Side-chain replacements in a minibinder against a polymerase beta nucleotidyltransferase domain

The target is a polymerase beta nucleotidyltransferase domain-containing protein from Candidatus Roizmanbacteria.

Target sequence: MFDFLKIKSINSYFTHEPVAVVYLFGSQATGKIHPKSDYDFGVVFLENINKKDRFNKRLEYMGFLGKIVGNDNVEVIDLNQSPVFLQYSAIAPRKDIYIKEEKDRIAFEHRTLSNYFDRFYYLRRHTTNSLATTAREGLAI

Starting binder sequence: NLLDFDFGDLSEPDEDDVQRVFKVLLDYYVAVRAKGGSDSEALQAIFDALRALMDYVSAMDSPDAEEAARELEEAFRRAQREVREFLAQ

A model of the two together, with the target as the first chain:
């Protein structure tokens, strides 16, 4: 995918950026969200950068990563504001492109897995119970 | 010890068991990632076990629960074995 020189260039670029992690997404999940992009990168920003600045940084990163891959059809996704399904897709079997500090990556991934499982568990257990109660009492969900 | 969890005789895990198994798999995940296991057999096995756990949650209270519990146990034991091997490197 990326040779050593491209990885070194990516690391040099992101070292001073407000970014904890950069992931390269799997094509299946990326295709559903951005069907026309050739390369989809997920970015986890440090918490000290607001939503407007994250948007502007995404545009800068699209330009940089486009040069690295030799293709302008690059998407950069702000994982801080993404649905938990998309966050989970970014961390399930994929490639880490950049990690600033291991502790921040682990914290994001731990939170993502916990939130994903809690959402999944709640939907499977409470929806089933709610439907059973609704049928017995004649109520709509 | 992280690897001392015994799935044991959990023929049909209850809701507390499901939460405990999830927390153990999450601990395995963190340990493997902290040692740089991005494309390891251990990481894949952890995700397979997480999928089996979610399948079990969907099958709880149904006629399929016993089979789903067996599949979860198999996937969990594989994950534990792969994590043990990875961390021993």

All structures and binding effects here are model predictions, and experiments might show something different.

In helix 2 of the binder, Leu43 only grazes the target's Arg94. What does L43A do?

Result: The replacement is predicted to be beneficial, and this variant becomes the current lead. Ala43 makes no stable target contact, while the binder's Val30 gains the target's His110 and its Arg33 loses a backbone hydrogen bond to Arg105. The smaller side chain may let the binder settle differently.

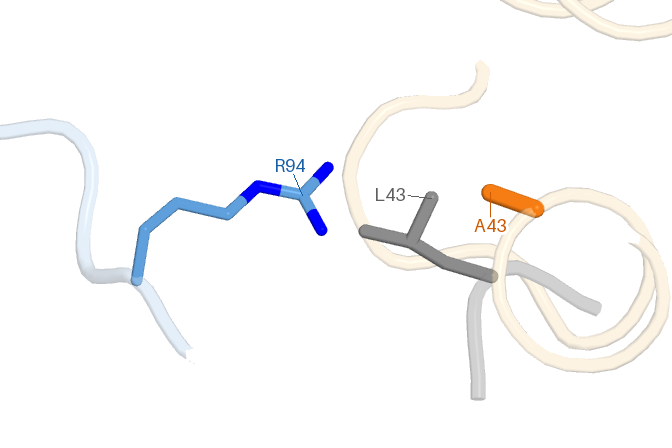
L43A beside Arg94, with the old side chain gray, the new one orange and target residues blue. The close-ups each come from a single predicted structure, whose polar contacts are dashed; only those that persist from model to model count as bonds in the text.

Ser58, also in binder helix 2, brushes the target's Phe120 and Arg124. How does S58D fare?

Result: The change is predicted to be neutral, so the lead stays. Asp58 forms a salt bridge with Arg124, perhaps earning no more than it costs to strip water from the charges.

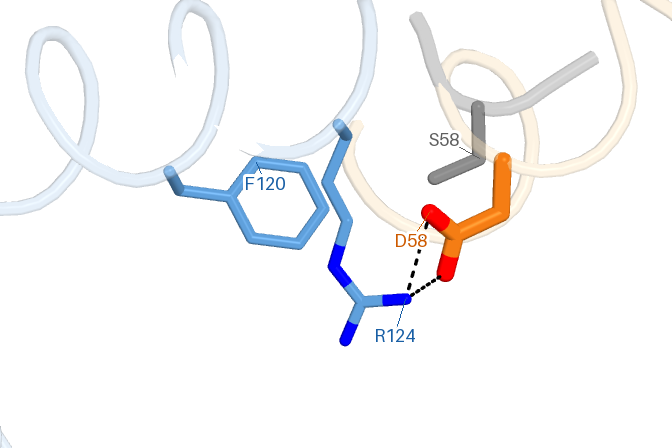
S58D with target Phe120 and Arg124.

Its neighbor Val57 rests against the target's Phe120, Tyr121 and Arg125. What follows from V57A?

Result: This is predicted to be strongly deleterious. Ala57 keeps only a faint contact with Phe120, suggesting that valine's branched side chain is needed to fill the space by these rings.

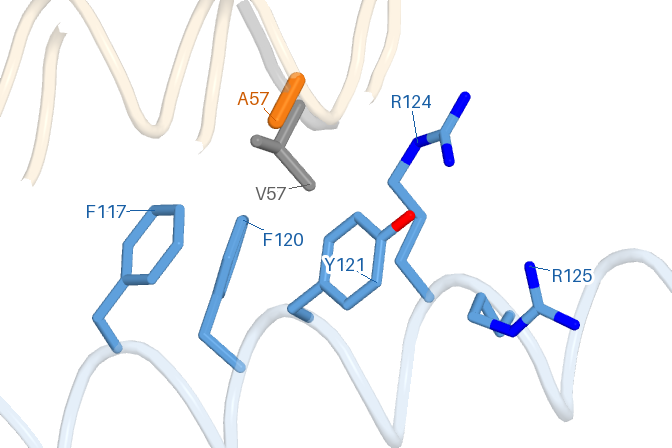
V57A with target Phe117, Phe120, Tyr121, Arg124 and Arg125.

Phe47, in binder helix 2, lies against the target's Ala92. What about F47W?

Result: Predicted to be beneficial, F47W joins L43A in the lead. Trp47 reaches Tyr88, Ile91 and Leu113 as well as Ala92, although the binder's Glu15 loses a hydrogen bond to Tyr121. The hydrophobic patch may suit tryptophan, but the added contacts need not be the cause.

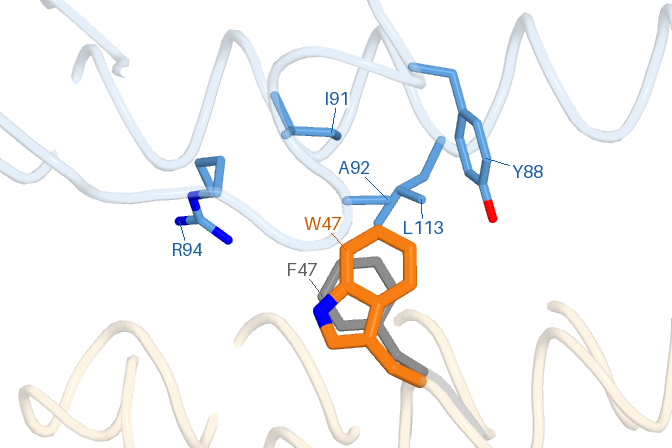
F47W with target Tyr88, Ile91, Ala92, Arg94 and Leu113.

Met60, at the end of binder helix 2, leans on the target's Arg125. What happens with M60S?

Result: A strongly deleterious effect is predicted. Ser60 has no lasting target contact, the binder's Asp61 loses its salt bridge to Arg125, and its Tyr29 loses packing with Glu109. Methionine may help hold the arginine in place.

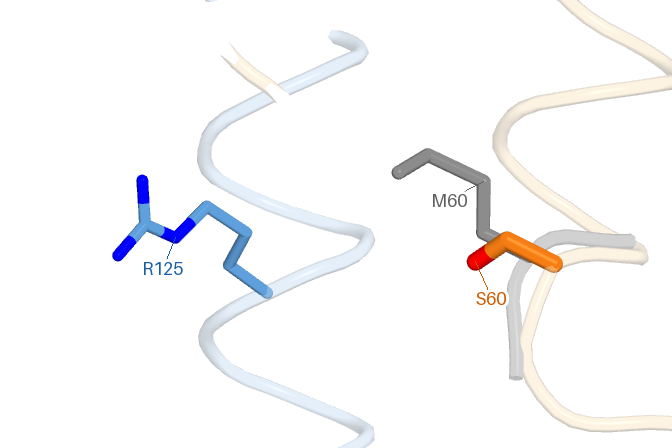
M60S with target Arg125.

In the current lead, the binder's Ser58 hydrogen-bonds to the target's Arg124. What does S58D do in this setting?

Result: Again it is predicted to be neutral and is not kept. A salt bridge replaces the hydrogen bond, apparently an even trade.

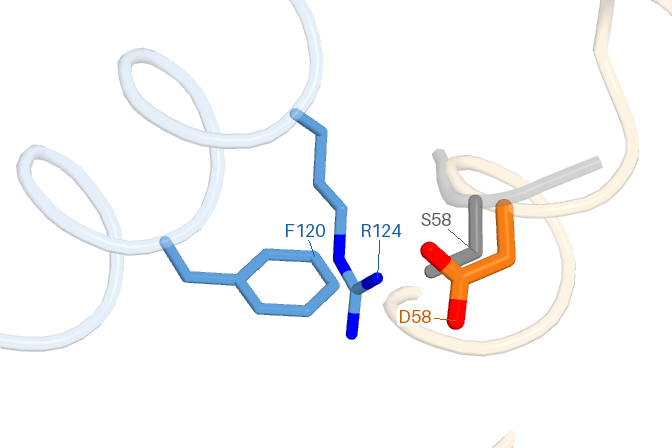
S58D with target Phe120 and Arg124.

In binder helix 1, Phe22 covers the target's Leu113, Ser114 and Phe117. How does F22I compare?

Result: The variant is predicted to be strongly deleterious. Ile22 retains only Phe117, which the binder's Val18 no longer touches, and new contacts from its Leu26 and Leu50 do not compensate. A flat ring probably fits this surface better than a branched chain.

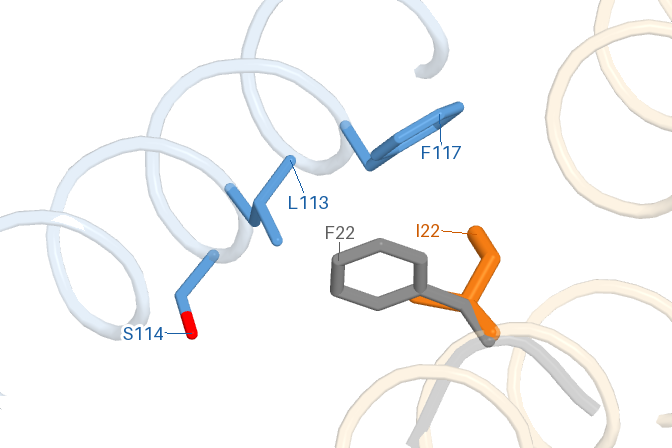
F22I with target Leu113, Ser114 and Phe117.

One turn along, the binder's Leu26 sits against the target's His110 and Leu113. What comes of L26M?

Result: It is predicted to be deleterious. Met26 keeps His110 but loses Leu113, and the binder's Val18, Tyr29 and Asp61 also lose contacts. Leucine's compact shape seems to matter beyond its hydrophobicity.

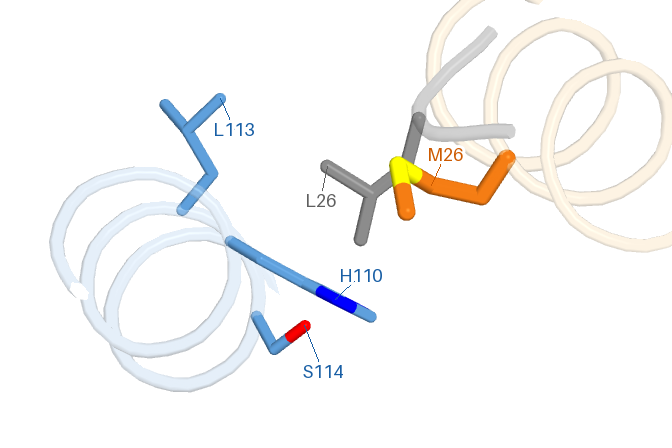
L26M with target His110, Leu113 and Ser114.

Val30, further along binder helix 1, meets the target's Ile106 and His110. What is the effect of V30A?

Result: The prediction is strongly deleterious. Ala30 only skims Ile106, so the lost methyl groups likely leave a gap between the helices.

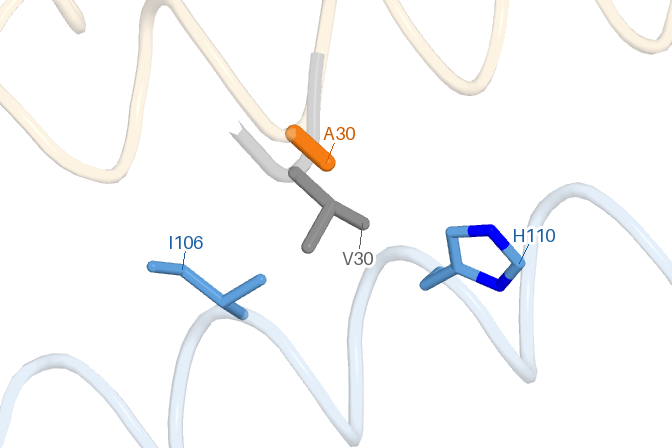
V30A with target Ile106 and His110.

Early in binder helix 1, Glu15 lies against the target's Tyr121 and forms a salt bridge with Arg125. What does E15Y bring?

Result: This replacement is predicted to be strongly deleterious. Tyr15 touches both residues and makes a backbone hydrogen bond with Tyr121, but the salt bridge is gone. Contacts shift elsewhere too, with the binder's Val57 losing Tyr121 and its Trp47 losing Tyr88. Both the lost charge and the added bulk may be responsible.

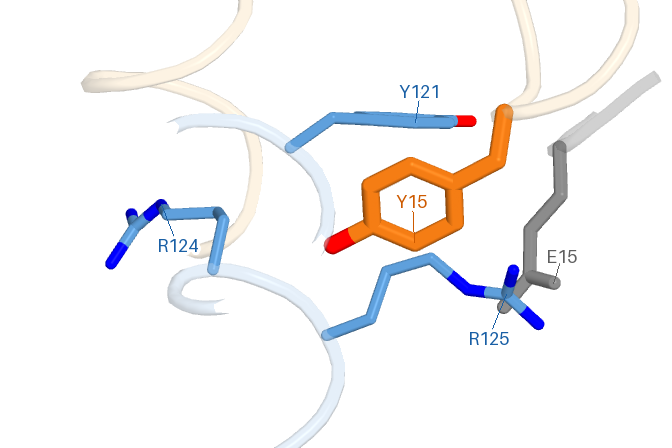
E15Y with target Tyr121, Arg124 and Arg125.

Leu53, in binder helix 2, presses against the target's Phe117. How does L53M turn out?

Result: A deleterious effect is predicted. Met53 still meets Phe117, and the binder's Ser38 gains a hydrogen bond to Arg105, so the contacts do not explain the decline.

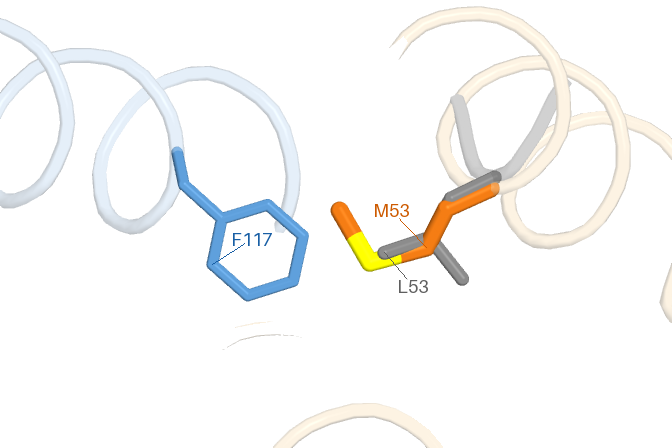
L53M with target Phe117.

Back at the binder's Phe22, over the target's Leu113, Ser114 and Phe117, what does F22W do?

Result: It is predicted to be deleterious, though less so than isoleucine. Trp22 keeps Phe117 and hydrogen-bonds to the backbone of Leu113, but no longer nestles against Leu113 or Ser114. The site seems to prefer a ring of phenylalanine's size.

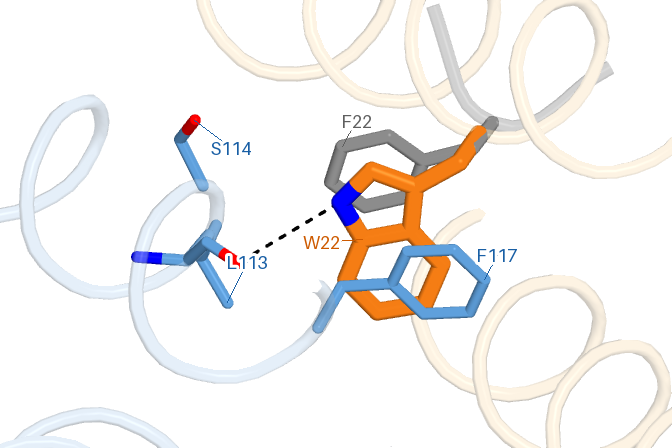
F22W with target Leu113, Ser114 and Phe117.

The binder's Trp47 spans the target's Tyr88, Ile91, Ala92 and Leu113. What happens with W47L?

Result: The change is predicted to be neutral, and tryptophan stays. Leu47 touches Ile91, Ala92 and Leu113 only lightly, while the binder's Leu50 gains Leu113 and its Glu15 regains the hydrogen bond to Tyr121. These shifts may compensate, and a large ring appears optional here.

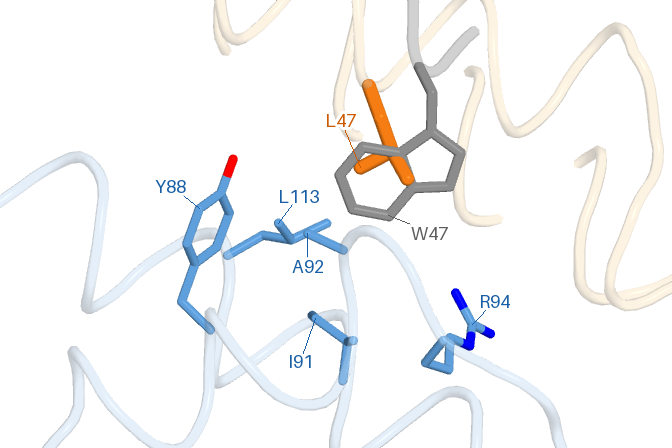
W47L with target Tyr88, Ile91, Ala92, Arg94 and Leu113.

Ser38, in a binder loop, makes slight contact with the target's Asp96 and Arg105. What about S38Y?

Result: This variant is predicted to be deleterious. Tyr38 lies against Arg94 and hydrogen-bonds to its backbone. The new contacts do not account for the outcome, though the loop may accommodate a bulky residue poorly.

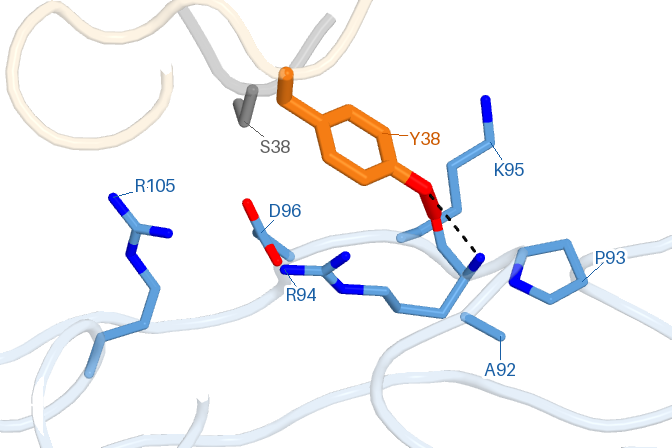
S38Y with target Ala92, Pro93, Arg94, Lys95, Asp96 and Arg105.

Arg33, in binder helix 1, forms salt bridges with the target's Asp96 and Glu109, lies against Arg105 and is close to Arg94. How does R33Y fare?

Result: The replacement is predicted to be beneficial and enters the lead. Tyr33 rests on Arg105 and Ile106. The binder's Tyr29 trades Leu113 for Ile106, its Leu50 and Met54 gain contacts, and its Val30 loses Ile106 and His110. Relief from repulsion by the target's arginines, together with the ring's packing, plausibly outweighs the lost salt bridges.

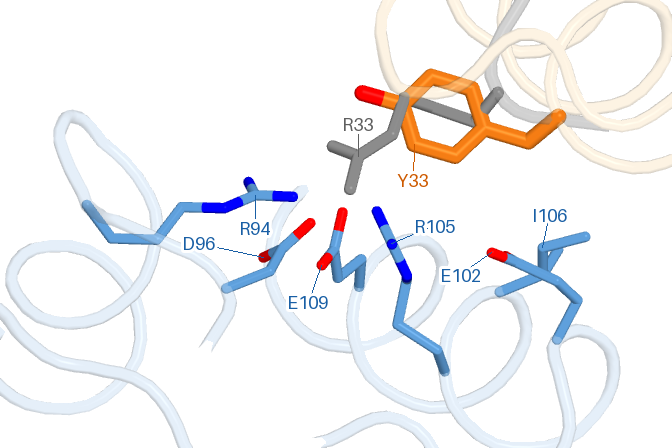
R33Y with target Arg94, Asp96, Glu102, Arg105, Ile106 and Glu109.

The binder's Leu26 still lies against the target's His110 and Leu113. What follows from L26Y?

Result: It is predicted to be strongly deleterious. The complex cannot be modelled with confidence, so no new contacts can be assigned. Tyrosine may be too large for a site that seems to fit leucine closely.

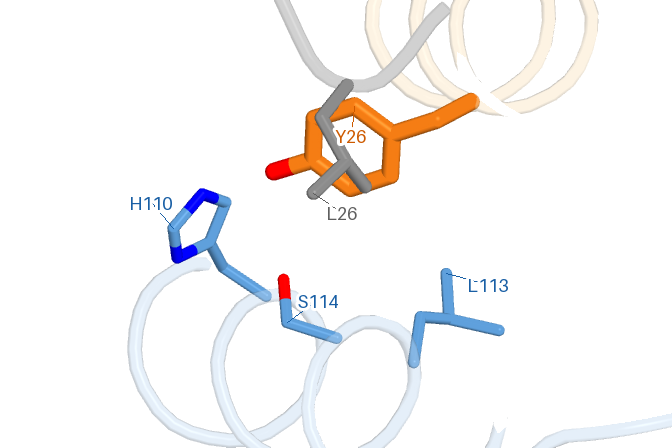
L26Y with target His110, Leu113 and Ser114.

Asp61, in the loop after binder helix 2, now forms a salt bridge with the target's Arg124. What does D61E change?

Result: The effect is predicted to be neutral, and the lead is unchanged. Glu61 gives up the bridge and just reaches Thr128, suggesting that this particular pairing contributes little.

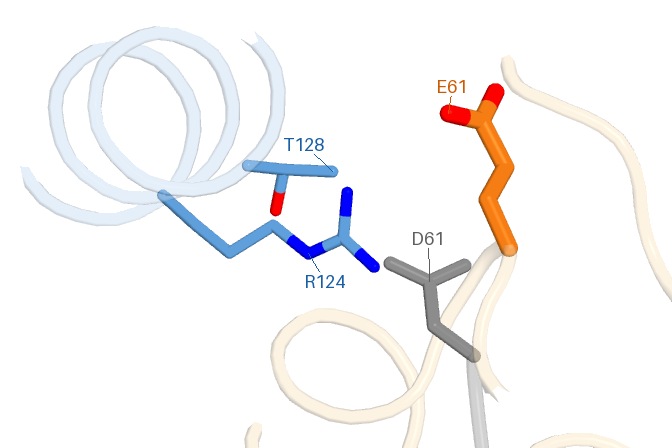
D61E with target Arg124 and Thr128.

The best design overall carries L43A+F47W+R33Y. It has a confidently modelled interface and is predicted to be a large improvement on the start.

Final binder sequence: NLLDFDFGDLSEPDEDDVQRVFKVLLDYYVAVYAKGGSDSEAAQAIWDALRALMDYVSAMDSPDAEEAARELEEAFRRAQREVREFLAQ

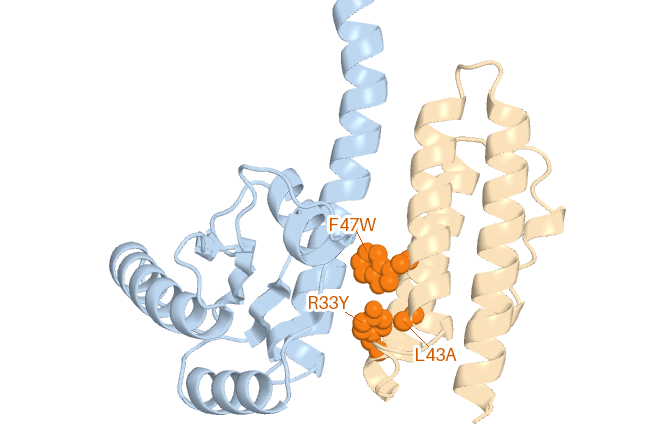
The final complex, with the target pale blue, the binder pale orange and side chains that differ from the start as orange spheres.

What does this target want from a binder? The predictions favor closely fitted hydrophobic side chains along the target helix running from Ile106 to Tyr121. On the binder, that means phenylalanine at 22, leucine at 26 and 53, and valine at 57, supported by Val18, Tyr29, Leu50 and Met54. Val30 and Met60 also look worth keeping, although their contacts were clearer in earlier leads. The predictions further favor glutamate at binder position 15 opposite the target's Arg125, tyrosine at 33 beside Arg105, alanine at 43, and tryptophan or leucine at 47.

They argue against shrinking binder positions 30, 57 or 60, swapping Phe22 for isoleucine or tryptophan, using methionine at 26 or 53, and placing tyrosine at 15, 26 or 38. Making or losing a salt bridge to the target's Arg124 is predicted to matter little, so fitting the hydrophobic surface comes first.